# Walking through nanobody mutations against a DUF427 protein

The target was a DUF427 domain-containing protein from Kitasatospora: MSSDSLSPHHVAPAQQAGSPVRLEIGGGRVTVWSGETLLADSRRVVLVHEGRHPVRYYLPREDVRTELLDVAETESYCPYKGTAVHFALRADGAHADAVAWSYPTPLPGMEPLAELVAFYQERTRLVAEGF

The starting binder was a nanobody (VHH): QVQLQESGGGLVQPGGSLRLSCAASGRIRRIFMMSWFRQAPGKEREFVAVAFWRSGNTFYADSVQGRFTVSRDDAKNTVYLQMNSLKPEDTAVYYCAILVQDSDGEWGAYWGQGTQVTVSS

Predicted starting complex, target first:
Amino acid sequence: MSSDSLSPHHVAPAQQAGSPVRLEIGGGRVTVWSGETLLADSRRVVLVHEGRHPVRYYLPREDVRTELLDVAETESYCPYKGTAVHFALRADGAHADAVAWSYPTPLPGMEPLAELVAFYQERTRLVAEGF
Amino acid sequence: QVQLQESGGGLVQPGGSLRLSCAASGRIRRIFMMSWFRQAPGKEREFVAVAFWRSGNTFYADSVQGRFTVSRDDAKNTVYLQMNSLKPEDTAVYYCAILVQDSDGEWGAYWGQGTQVTVSS
Repeated sequence: MSSDSLSPHHVAPAQQAGSPVRLEIGGGRVTVWSGETLLADSRRVVLVHEGRHPVRYYLPREDVRTELLDVAETESYCPYKGTAVHFALRADGAHADAVAWSYPTPLPGMEPLAELVAFYQERTRLVAEGF
Repeated sequence: QVQLQESGGGLVQPGGSLRLSCAASGRIRRIFMMSWFRQAPGKEREFVAVAFWRSGNTFYADSVQGRFTVSRDDAKNTVYLQMNSLKPEDTAVYYCAILVQDSDGEWGAYWGQGTQVTVSS
């Protein structure tokens, strides 16, 4: 994970820092795969910008095949977004590396994240079209 | 379908201790985590602490690290916040939040109504 910019703990507050977290509604489509298995497919994508890090694609929970996921042992907290819950592929067990995360109890200012799921692009194949 | 009951708040002198409880009930298949937040008058709600259910791991806000301890009772679906060395700055309404998988298999976050903690000499 040479450039893991995904982290619940590294984002500056939108109103205070030079690298604020910004949310943007994307008009494109994102699909997420593990091998030949589709994990998610959404046209209601929220783009999350965190300073100079690559954009992260957050997808509504109803567009994610959550039956294929289980809560992973990875646990983390971000001072700007809140407590992250991480998910591994259910078939791989909870001790496996997480492939996704969410912020189900987000801090003030990040409320749109509560029902969204993001995926680790180094551990999945994420295809973004029309962005 | 899921209810949270906080208790244990009250008035305490600086340097004192309180123990808050948050009990979850209702249609719960499993609990992923329970968290504490607080909101002081005129301020935004802030994170205090979280307990993850499977691992038992905890995380704390910097402002309470070393003074507050989260613990849990799995049999009662309850999380506790032991607050030691209380300061006037800890005065707030304390809220508990829970992330659960309900009996229908869906994840959901639920919030309690809050319990008042007042630290005053």

The modelled site on the target took in strand residues such as Asp70, Tyr77, Thr83, Val85 and Phe87, loop residues including Glu73, Glu75 and the stretch from Pro104 to Pro108, and helix residues such as Arg61 and Thr66. All structures and all judgements of binding here were computed, not measured.

Each mutation was made on the working design, the best one up to that point. Numbering runs sequentially along each chain, without an antibody numbering scheme, and the CDRs are the nanobody's three binding loops.

## 1. Leucine in place of Met33

The starting design could not be placed reliably on the target, so its CDR1 residue Met33 had no known partners. According to the structural model, leucine here left binding about the same. This swap of a flexible hydrophobic side chain for a branched one left the placement uncertain, and it was not kept.

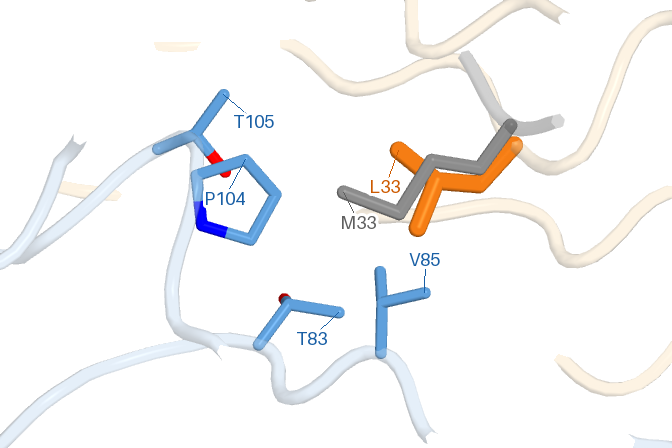
Leucine (orange, new) in place of Met33 (gray, old), with the target's Thr83, Val85, Pro104 and Thr105 in blue. Here and below, any dashes link polar atoms that lie close in one sampled model; the text follows the consensus of the predictions, so the two can differ.

## 2. Glutamine in place of Arg30

This step examined glutamine in place of Arg30, another CDR1 residue without dependable contacts. Predicted binding was essentially unaffected. The mutation removed a positive charge, but with the complex still unsettled it said little about the role of that charge. Arginine stayed.

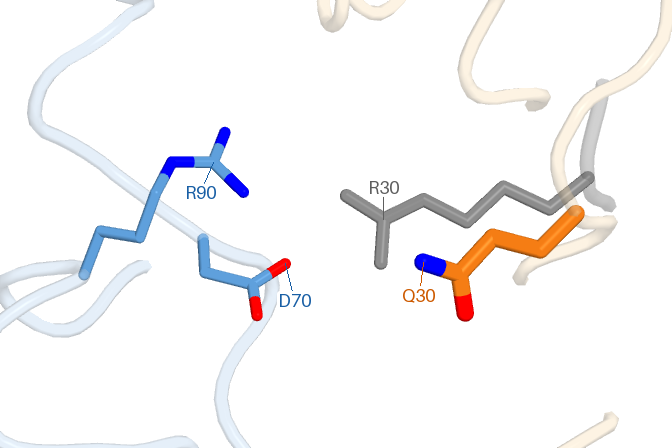
Glutamine in place of Arg30, shown with the target's Asp70 and Arg90.

## 3. Tyrosine in place of Phe52

Tyrosine added a hydroxyl to the ring of Phe52 in CDR2, whose partners were also unknown. The variant was predicted to perform worse than the working design and was dropped. It had no trustworthy binding mode, so contacts could not explain the decline.

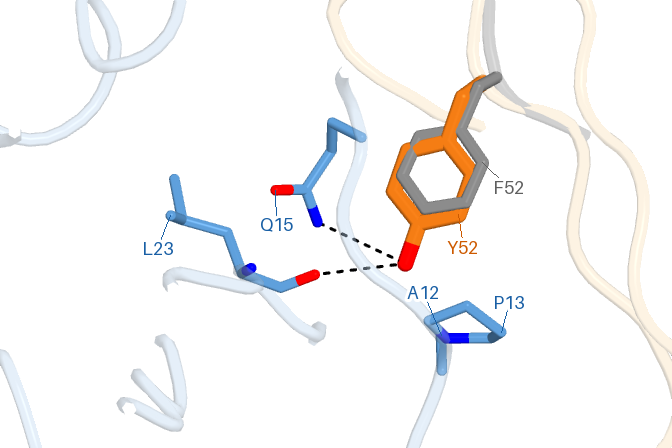
Tyrosine in place of Phe52, with the old binder laid onto the new pose and the target's Ala12, Pro13, Gln15 and Leu23 drawn.

## 4. Alanine in place of Phe59

Alanine cut Phe59, a CDR2 residue with no established contacts, back to a methyl group. Per the model, binding moved downward, and the mutation was discarded. Losing an aromatic surface may have mattered, though neither complex was defined well enough to show it.

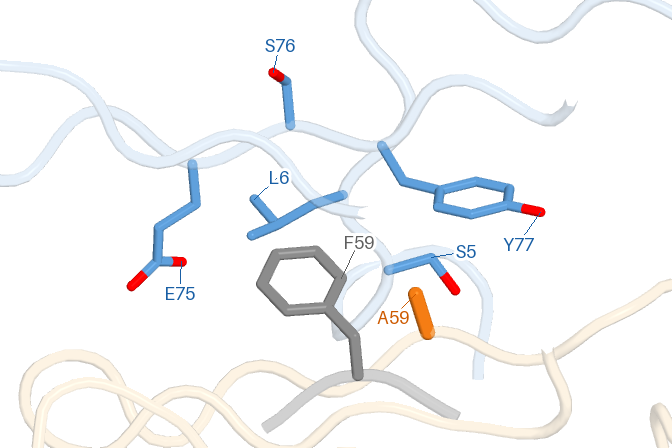
Alanine in place of Phe59, shown with target residues including Glu75, Ser76 and Tyr77.

## 5. Serine in place of Arg54

Serine replaced the long, charged Arg54 of CDR2, for which no partner could yet be assigned. According to the structural model, this decreased binding. Serine lacks both the reach and the charge of arginine, but the uncertain placement left open whether either was responsible. Arg54 was retained.

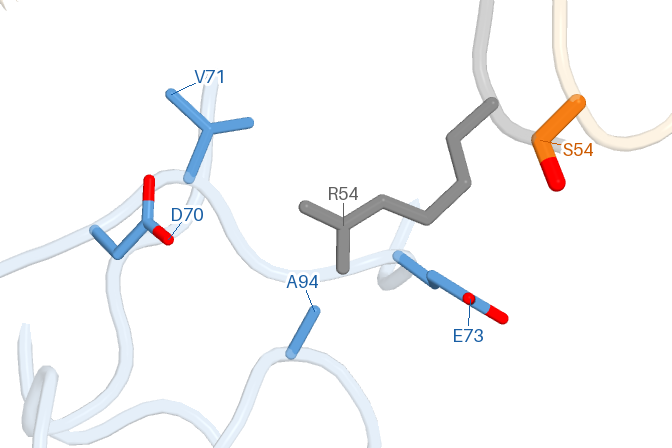
Serine in place of Arg54, shown with the target's Asp70, Val71, Glu73 and Ala94.

## 6. Valine in place of Phe52

Here valine was examined at the binder's Phe52, still without known contacts. Computed binding was diminished, and no clear pose emerged. Both a smaller hydrophobic residue and a more polar ring had now fared worse, hinting that phenylalanine itself suited the position. It stayed.

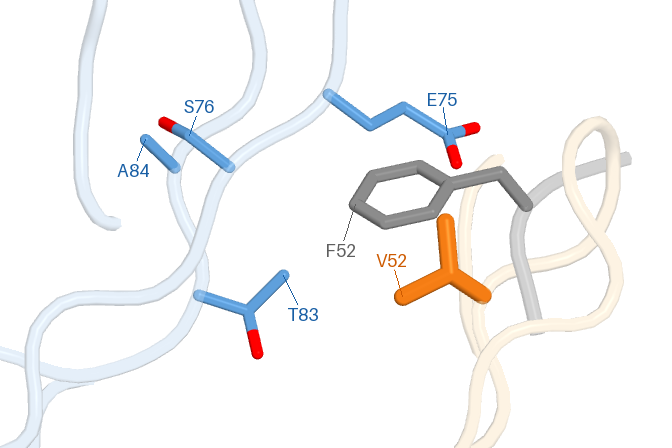
Valine in place of Phe52, shown with the target's Glu75, Ser76, Thr83 and Ala84.

## 7. Tyrosine in place of Asn57

Tyrosine put a large ring where CDR2 had the small amide of Asn57, whose contacts were undetermined. Against the target, this variant was expected to perform worse than the working design. Its docking was too doubtful to supply a reason, and it was set aside.

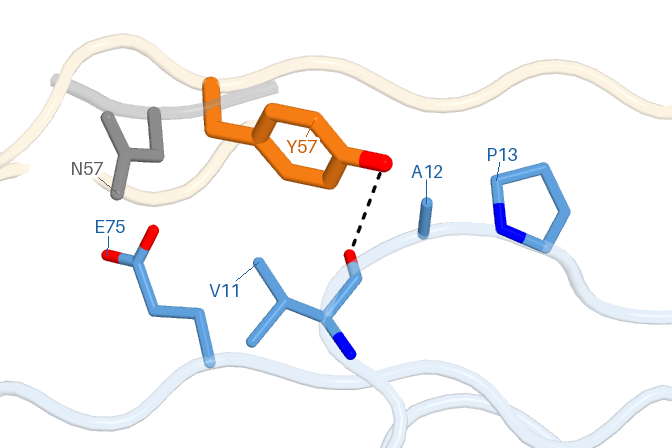
Tyrosine in place of Asn57, shown with the target's Val11, Ala12, Pro13 and Glu75.

## 8. Tyrosine in place of Ser55

Tyrosine next replaced the nearby Ser55, likewise without identifiable partners. Per the model, binding went down, so serine remained. The hydroxyl now sat on a much bulkier side chain, which may have fitted this loop poorly, but no reliable complex confirmed that.

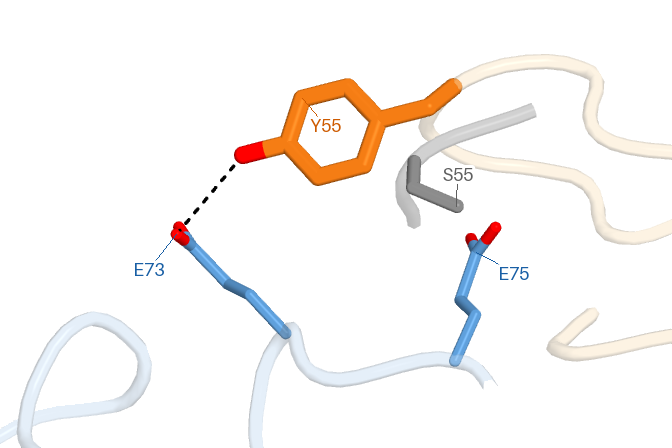
Tyrosine in place of Ser55, shown with the target's Glu73 and Glu75.

## 9. Valine in place of Asn57

Valine offered a compact, nonpolar alternative to the binder's Asn57, whose contacts remained unknown. According to the structural model, it decreased binding and was not adopted. The pose stayed unresolved. Since valine and tyrosine differ greatly in size, loss of the amide was a plausible common cause.

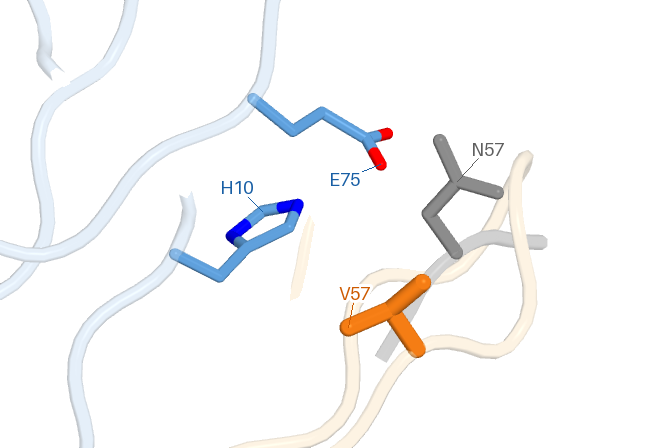
Valine in place of Asn57, shown with the target's His10 and Glu75.

## 10. Asparagine in place of Ser35

This step examined asparagine in place of Ser35, a CDR1 residue with no assignable contacts. Predicted binding was enhanced, and the variant became the working design.

The nanobody now had a credible position on the target, with Asn35 hydrogen bonding to the target's Thr83 and Thr105. Asparagine reaches farther than serine, and its amide can both donate and accept hydrogen bonds. Linking a strand threonine to a loop threonine probably helped fix the binder in one orientation.

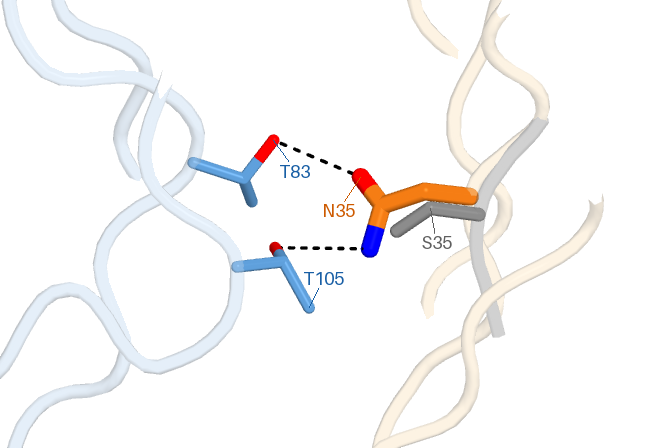
Asparagine in place of Ser35, shown with the target's Thr83 and Thr105.

## 11. Glutamine in place of Phe52

Glutamine replaced Phe52, which in the working design rested against the target's Glu75 and Thr83. The variant was predicted to perform far worse and was rejected.

The well-defined binding mode disappeared. A flexible amide probably could not replace a flat ring lying against the nonpolar parts of those side chains. Together with tyrosine and valine, this suggested that the position needed both the shape and the nonpolar character of phenylalanine.

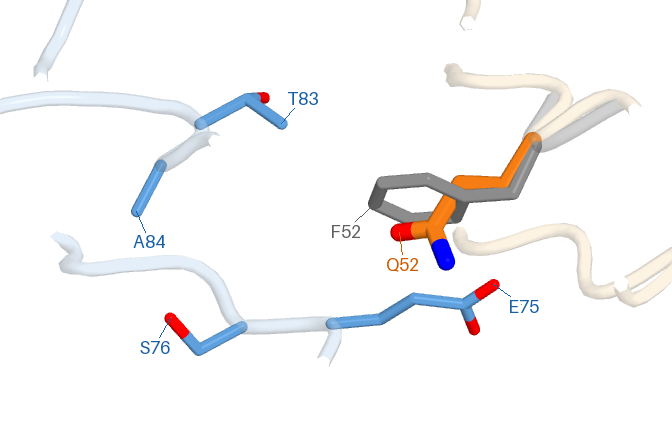
Glutamine in place of Phe52, with the variant laid onto the earlier design's pose and the target's Glu75, Ser76, Thr83 and Ala84 drawn.

## 12. Methionine in place of Ala109

Methionine lengthened Ala109 in CDR3, which lay against the target's Pro104. Per the model, binding moved neither up nor down to any clear degree, and alanine stayed.

Met109 touched both Pro104 and Thr105, but the binder shifted. Its Phe47 met the target's Leu107, its Phe59 met Tyr77, and its Glu44 came near the like-charged Glu111. Meanwhile, the binder's Met33 left Pro104, its Phe37 left Leu107, and its Asn35 lost the bond to Thr105. The gains and losses seem to have cancelled.

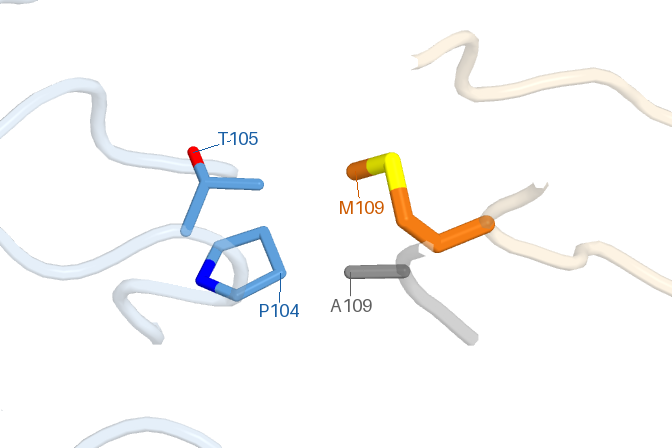
Methionine in place of Ala109, shown with the target's Pro104 and Thr105.

## 13. Aspartate in place of Gly108

Aspartate replaced Gly108 in CDR3, which only grazed the target's Arg61. According to the structural model, this increased binding, and it joined Asn35 in the working design.

Asp108 formed a salt bridge with Arg61. Glycine had no side chain to offer, so placing a carboxylate beside this positive charge was the likely source of the gain.

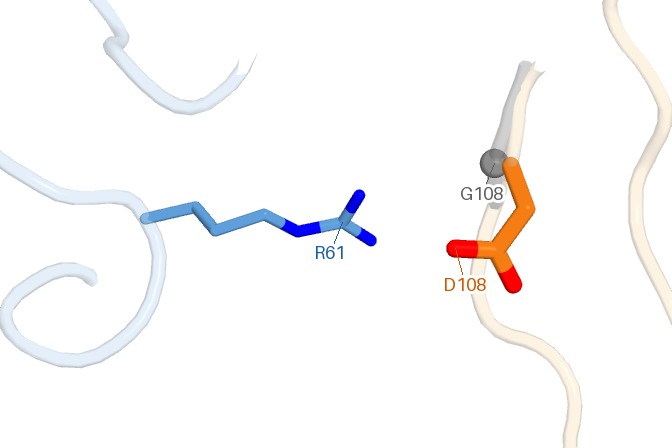
Aspartate in place of Gly108, shown with the target's Arg61.

## 14. Tyrosine in place of Glu106

Here tyrosine was examined in place of Glu106 in CDR3, which formed a salt bridge with the target's Arg61 and a hydrogen bond with Thr66. Computed binding was diminished, so glutamate was kept.

Tyr106 made only glancing contact with Arg61, and the binder's neighbouring Trp107 no longer lay against that arginine. The acid had probably helped hold this stretch of CDR3 near the target in a way the neutral ring could not.

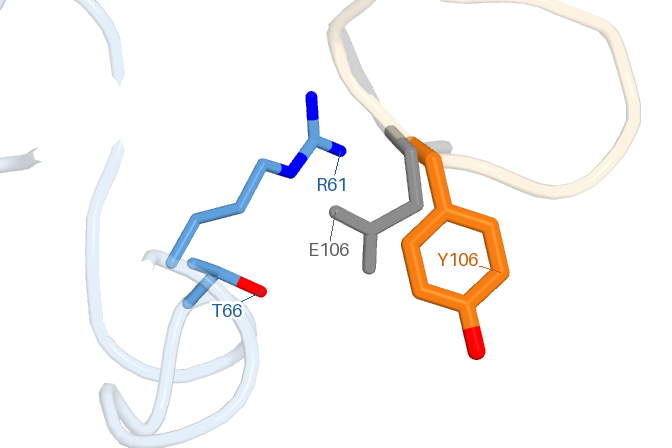
Tyrosine in place of Glu106, shown with the target's Arg61 and Thr66.

## 15. Aspartate in place of Arg30

Aspartate reversed the charge of the binder's Arg30, which now formed a salt bridge with the target's Asp70. The variant was expected to perform worse than the working design and was dropped.

Asp30 found no stable partner, and a new contact between the binder's Trp107 and the target's Val117 did not compensate. Loss of the charge pair was the likely cause. Glutamine had been tolerated in step 2, but perhaps only because the binder then lacked a settled pose in which that pair could count.

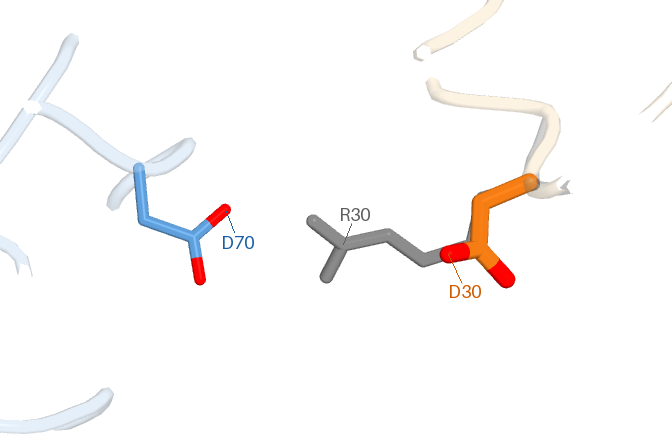
Aspartate in place of Arg30, shown with the target's Asp70.

## 16. Phenylalanine in place of Leu99

Phenylalanine replaced Leu99 in CDR3, which sat against the target's Val85 and Pro104. Per the model, binding moved sharply upward, and the mutation was carried forward.

Phe99 kept both partners and also reached Arg61 and Phe87. The broader ring probably filled this largely hydrophobic patch more completely. Elsewhere, the binder's Met33 gained contact with the target's Val85, its Arg45 with Pro108, and its Arg54 formed a salt bridge with Glu73. The binder's Glu106 lost its salt bridge to Arg61, a cost apparently outweighed by the gains.

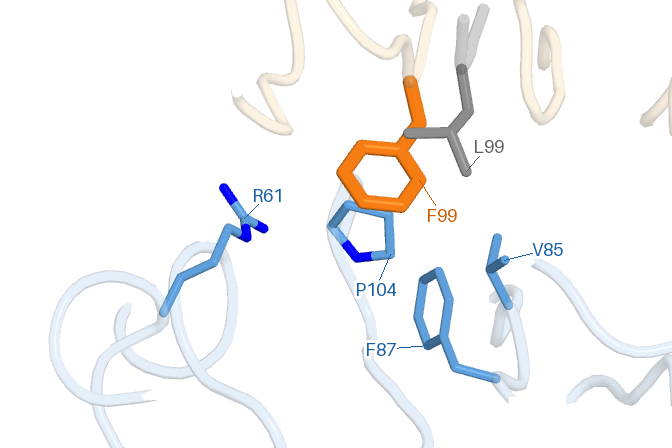
Phenylalanine in place of Leu99, shown with the target's Arg61, Val85, Phe87 and Pro104.

## 17. Tryptophan in place of Arg30

Tryptophan put a large neutral ring in place of the binder's Arg30, still paired with the target's Asp70. According to the structural model, this decreased binding, and arginine remained.

Trp30 made no lasting contact. The binder's Arg54 also lost its salt bridge to the target's Glu73 and its hydrogen bond to the backbone of Ala94. As with aspartate, the result suggested that the docked binder benefited from a positive charge here, for which bulk was no substitute.

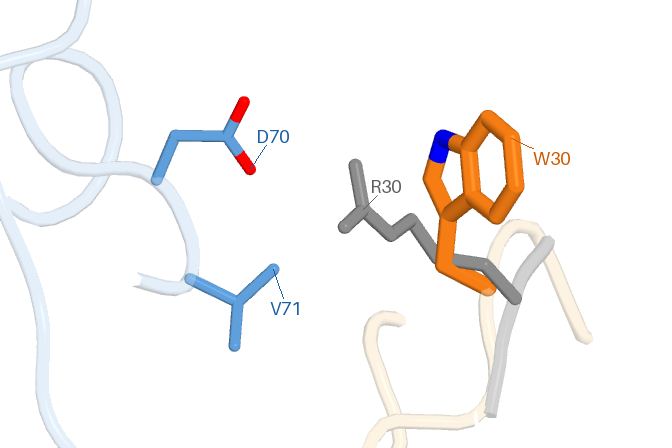
Tryptophan in place of Arg30, shown with the target's Asp70 and Val71.

## 18. Asparagine in place of Phe32

This step examined asparagine in place of Phe32 in CDR1, which leaned on the target's Val71. Predicted binding was diminished, and the mutation was not kept.

Asn32 touched Val85 instead. The binder's Met33 lost the target's Val85 and Pro104, and its Val50 lost Thr83. In exchange, its Trp107 gained a hydrogen bond to Asp70 and contact with Val71, while its Asp108 regained a salt bridge to Arg61 that had lapsed in the working design. These additions apparently could not offset the lost hydrophobic packing.

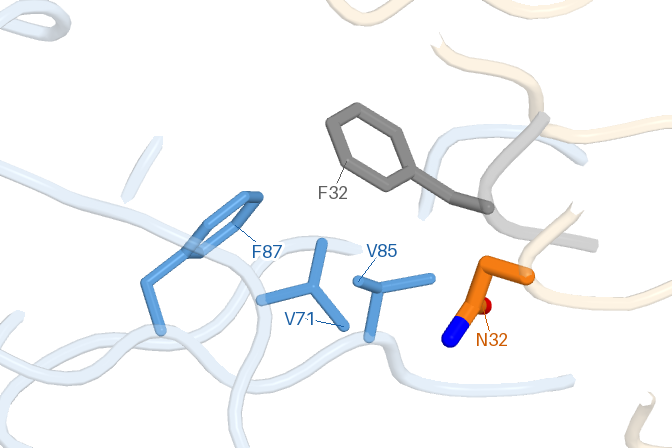
Asparagine in place of Phe32, shown with the target's Val71, Val85 and Phe87.

## The resulting design

The best design overall came from step 16 and carried Asn35, Asp108 and Phe99. It had a confidently modelled interface and was predicted to bind far better than the start.

Its sequence was: QVQLQESGGGLVQPGGSLRLSCAASGRIRRIFMMNWFRQAPGKEREFVAVAFWRSGNTFYADSVQGRFTVSRDDAKNTVYLQMNSLKPEDTAVYYCAIFVQDSDGEWDAYWGQGTQVTVSS

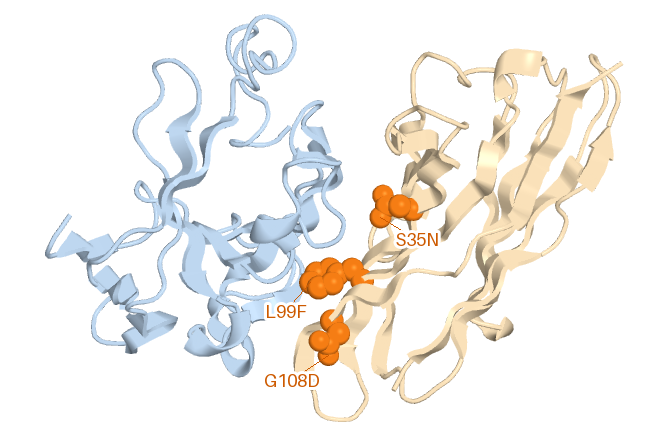
The whole final complex, with the target pale blue, the binder pale orange and the side chains that differ from the start as orange spheres.

## What this target wants from a binder

The predictions favored a hydrophobic centre with a well-placed hydrogen-bonding residue. Phenylalanine at binder position 99 covered the target's Val85, Phe87, Pro104 and Arg61, with the binder's Met33 sharing part of that patch. Asparagine at position 35 linked the two target threonines, Thr83 and Thr105. Phenylalanine was also preferred at position 32, against the target's Val71, and at 52, against Glu75 and Thr83.

Around this centre, the models favored complementary charges and small polar groups. The binder's Arg30 and Arg54 paired with the target's Asp70 and Glu73, while its Ser55 and Asn57 hydrogen bonded to Glu75. Acids at binder positions 106 and 108 were favored near the target's Arg61 when tested, although neither salt bridge persisted in the final model.

The binder's Phe59 and Phe47 lay against the target's Tyr77, its Trp107 against Arg61, Thr66, Leu69 and Phe87, and its framework residues Phe37, Glu44, Arg45 and Trp111 along the loop from Thr105 to Pro108. Of these, only Phe59 was mutated, so the others' importance rested on the model's contacts alone.

The predictions argued against replacing the binder's phenylalanines with smaller or more polar residues, removing the arginines that face target acids, or putting bulky rings at positions 55, 57 and 106. Added size paid off at position 99, where existing packing was extended, but not at 109, where it merely traded some contacts for others.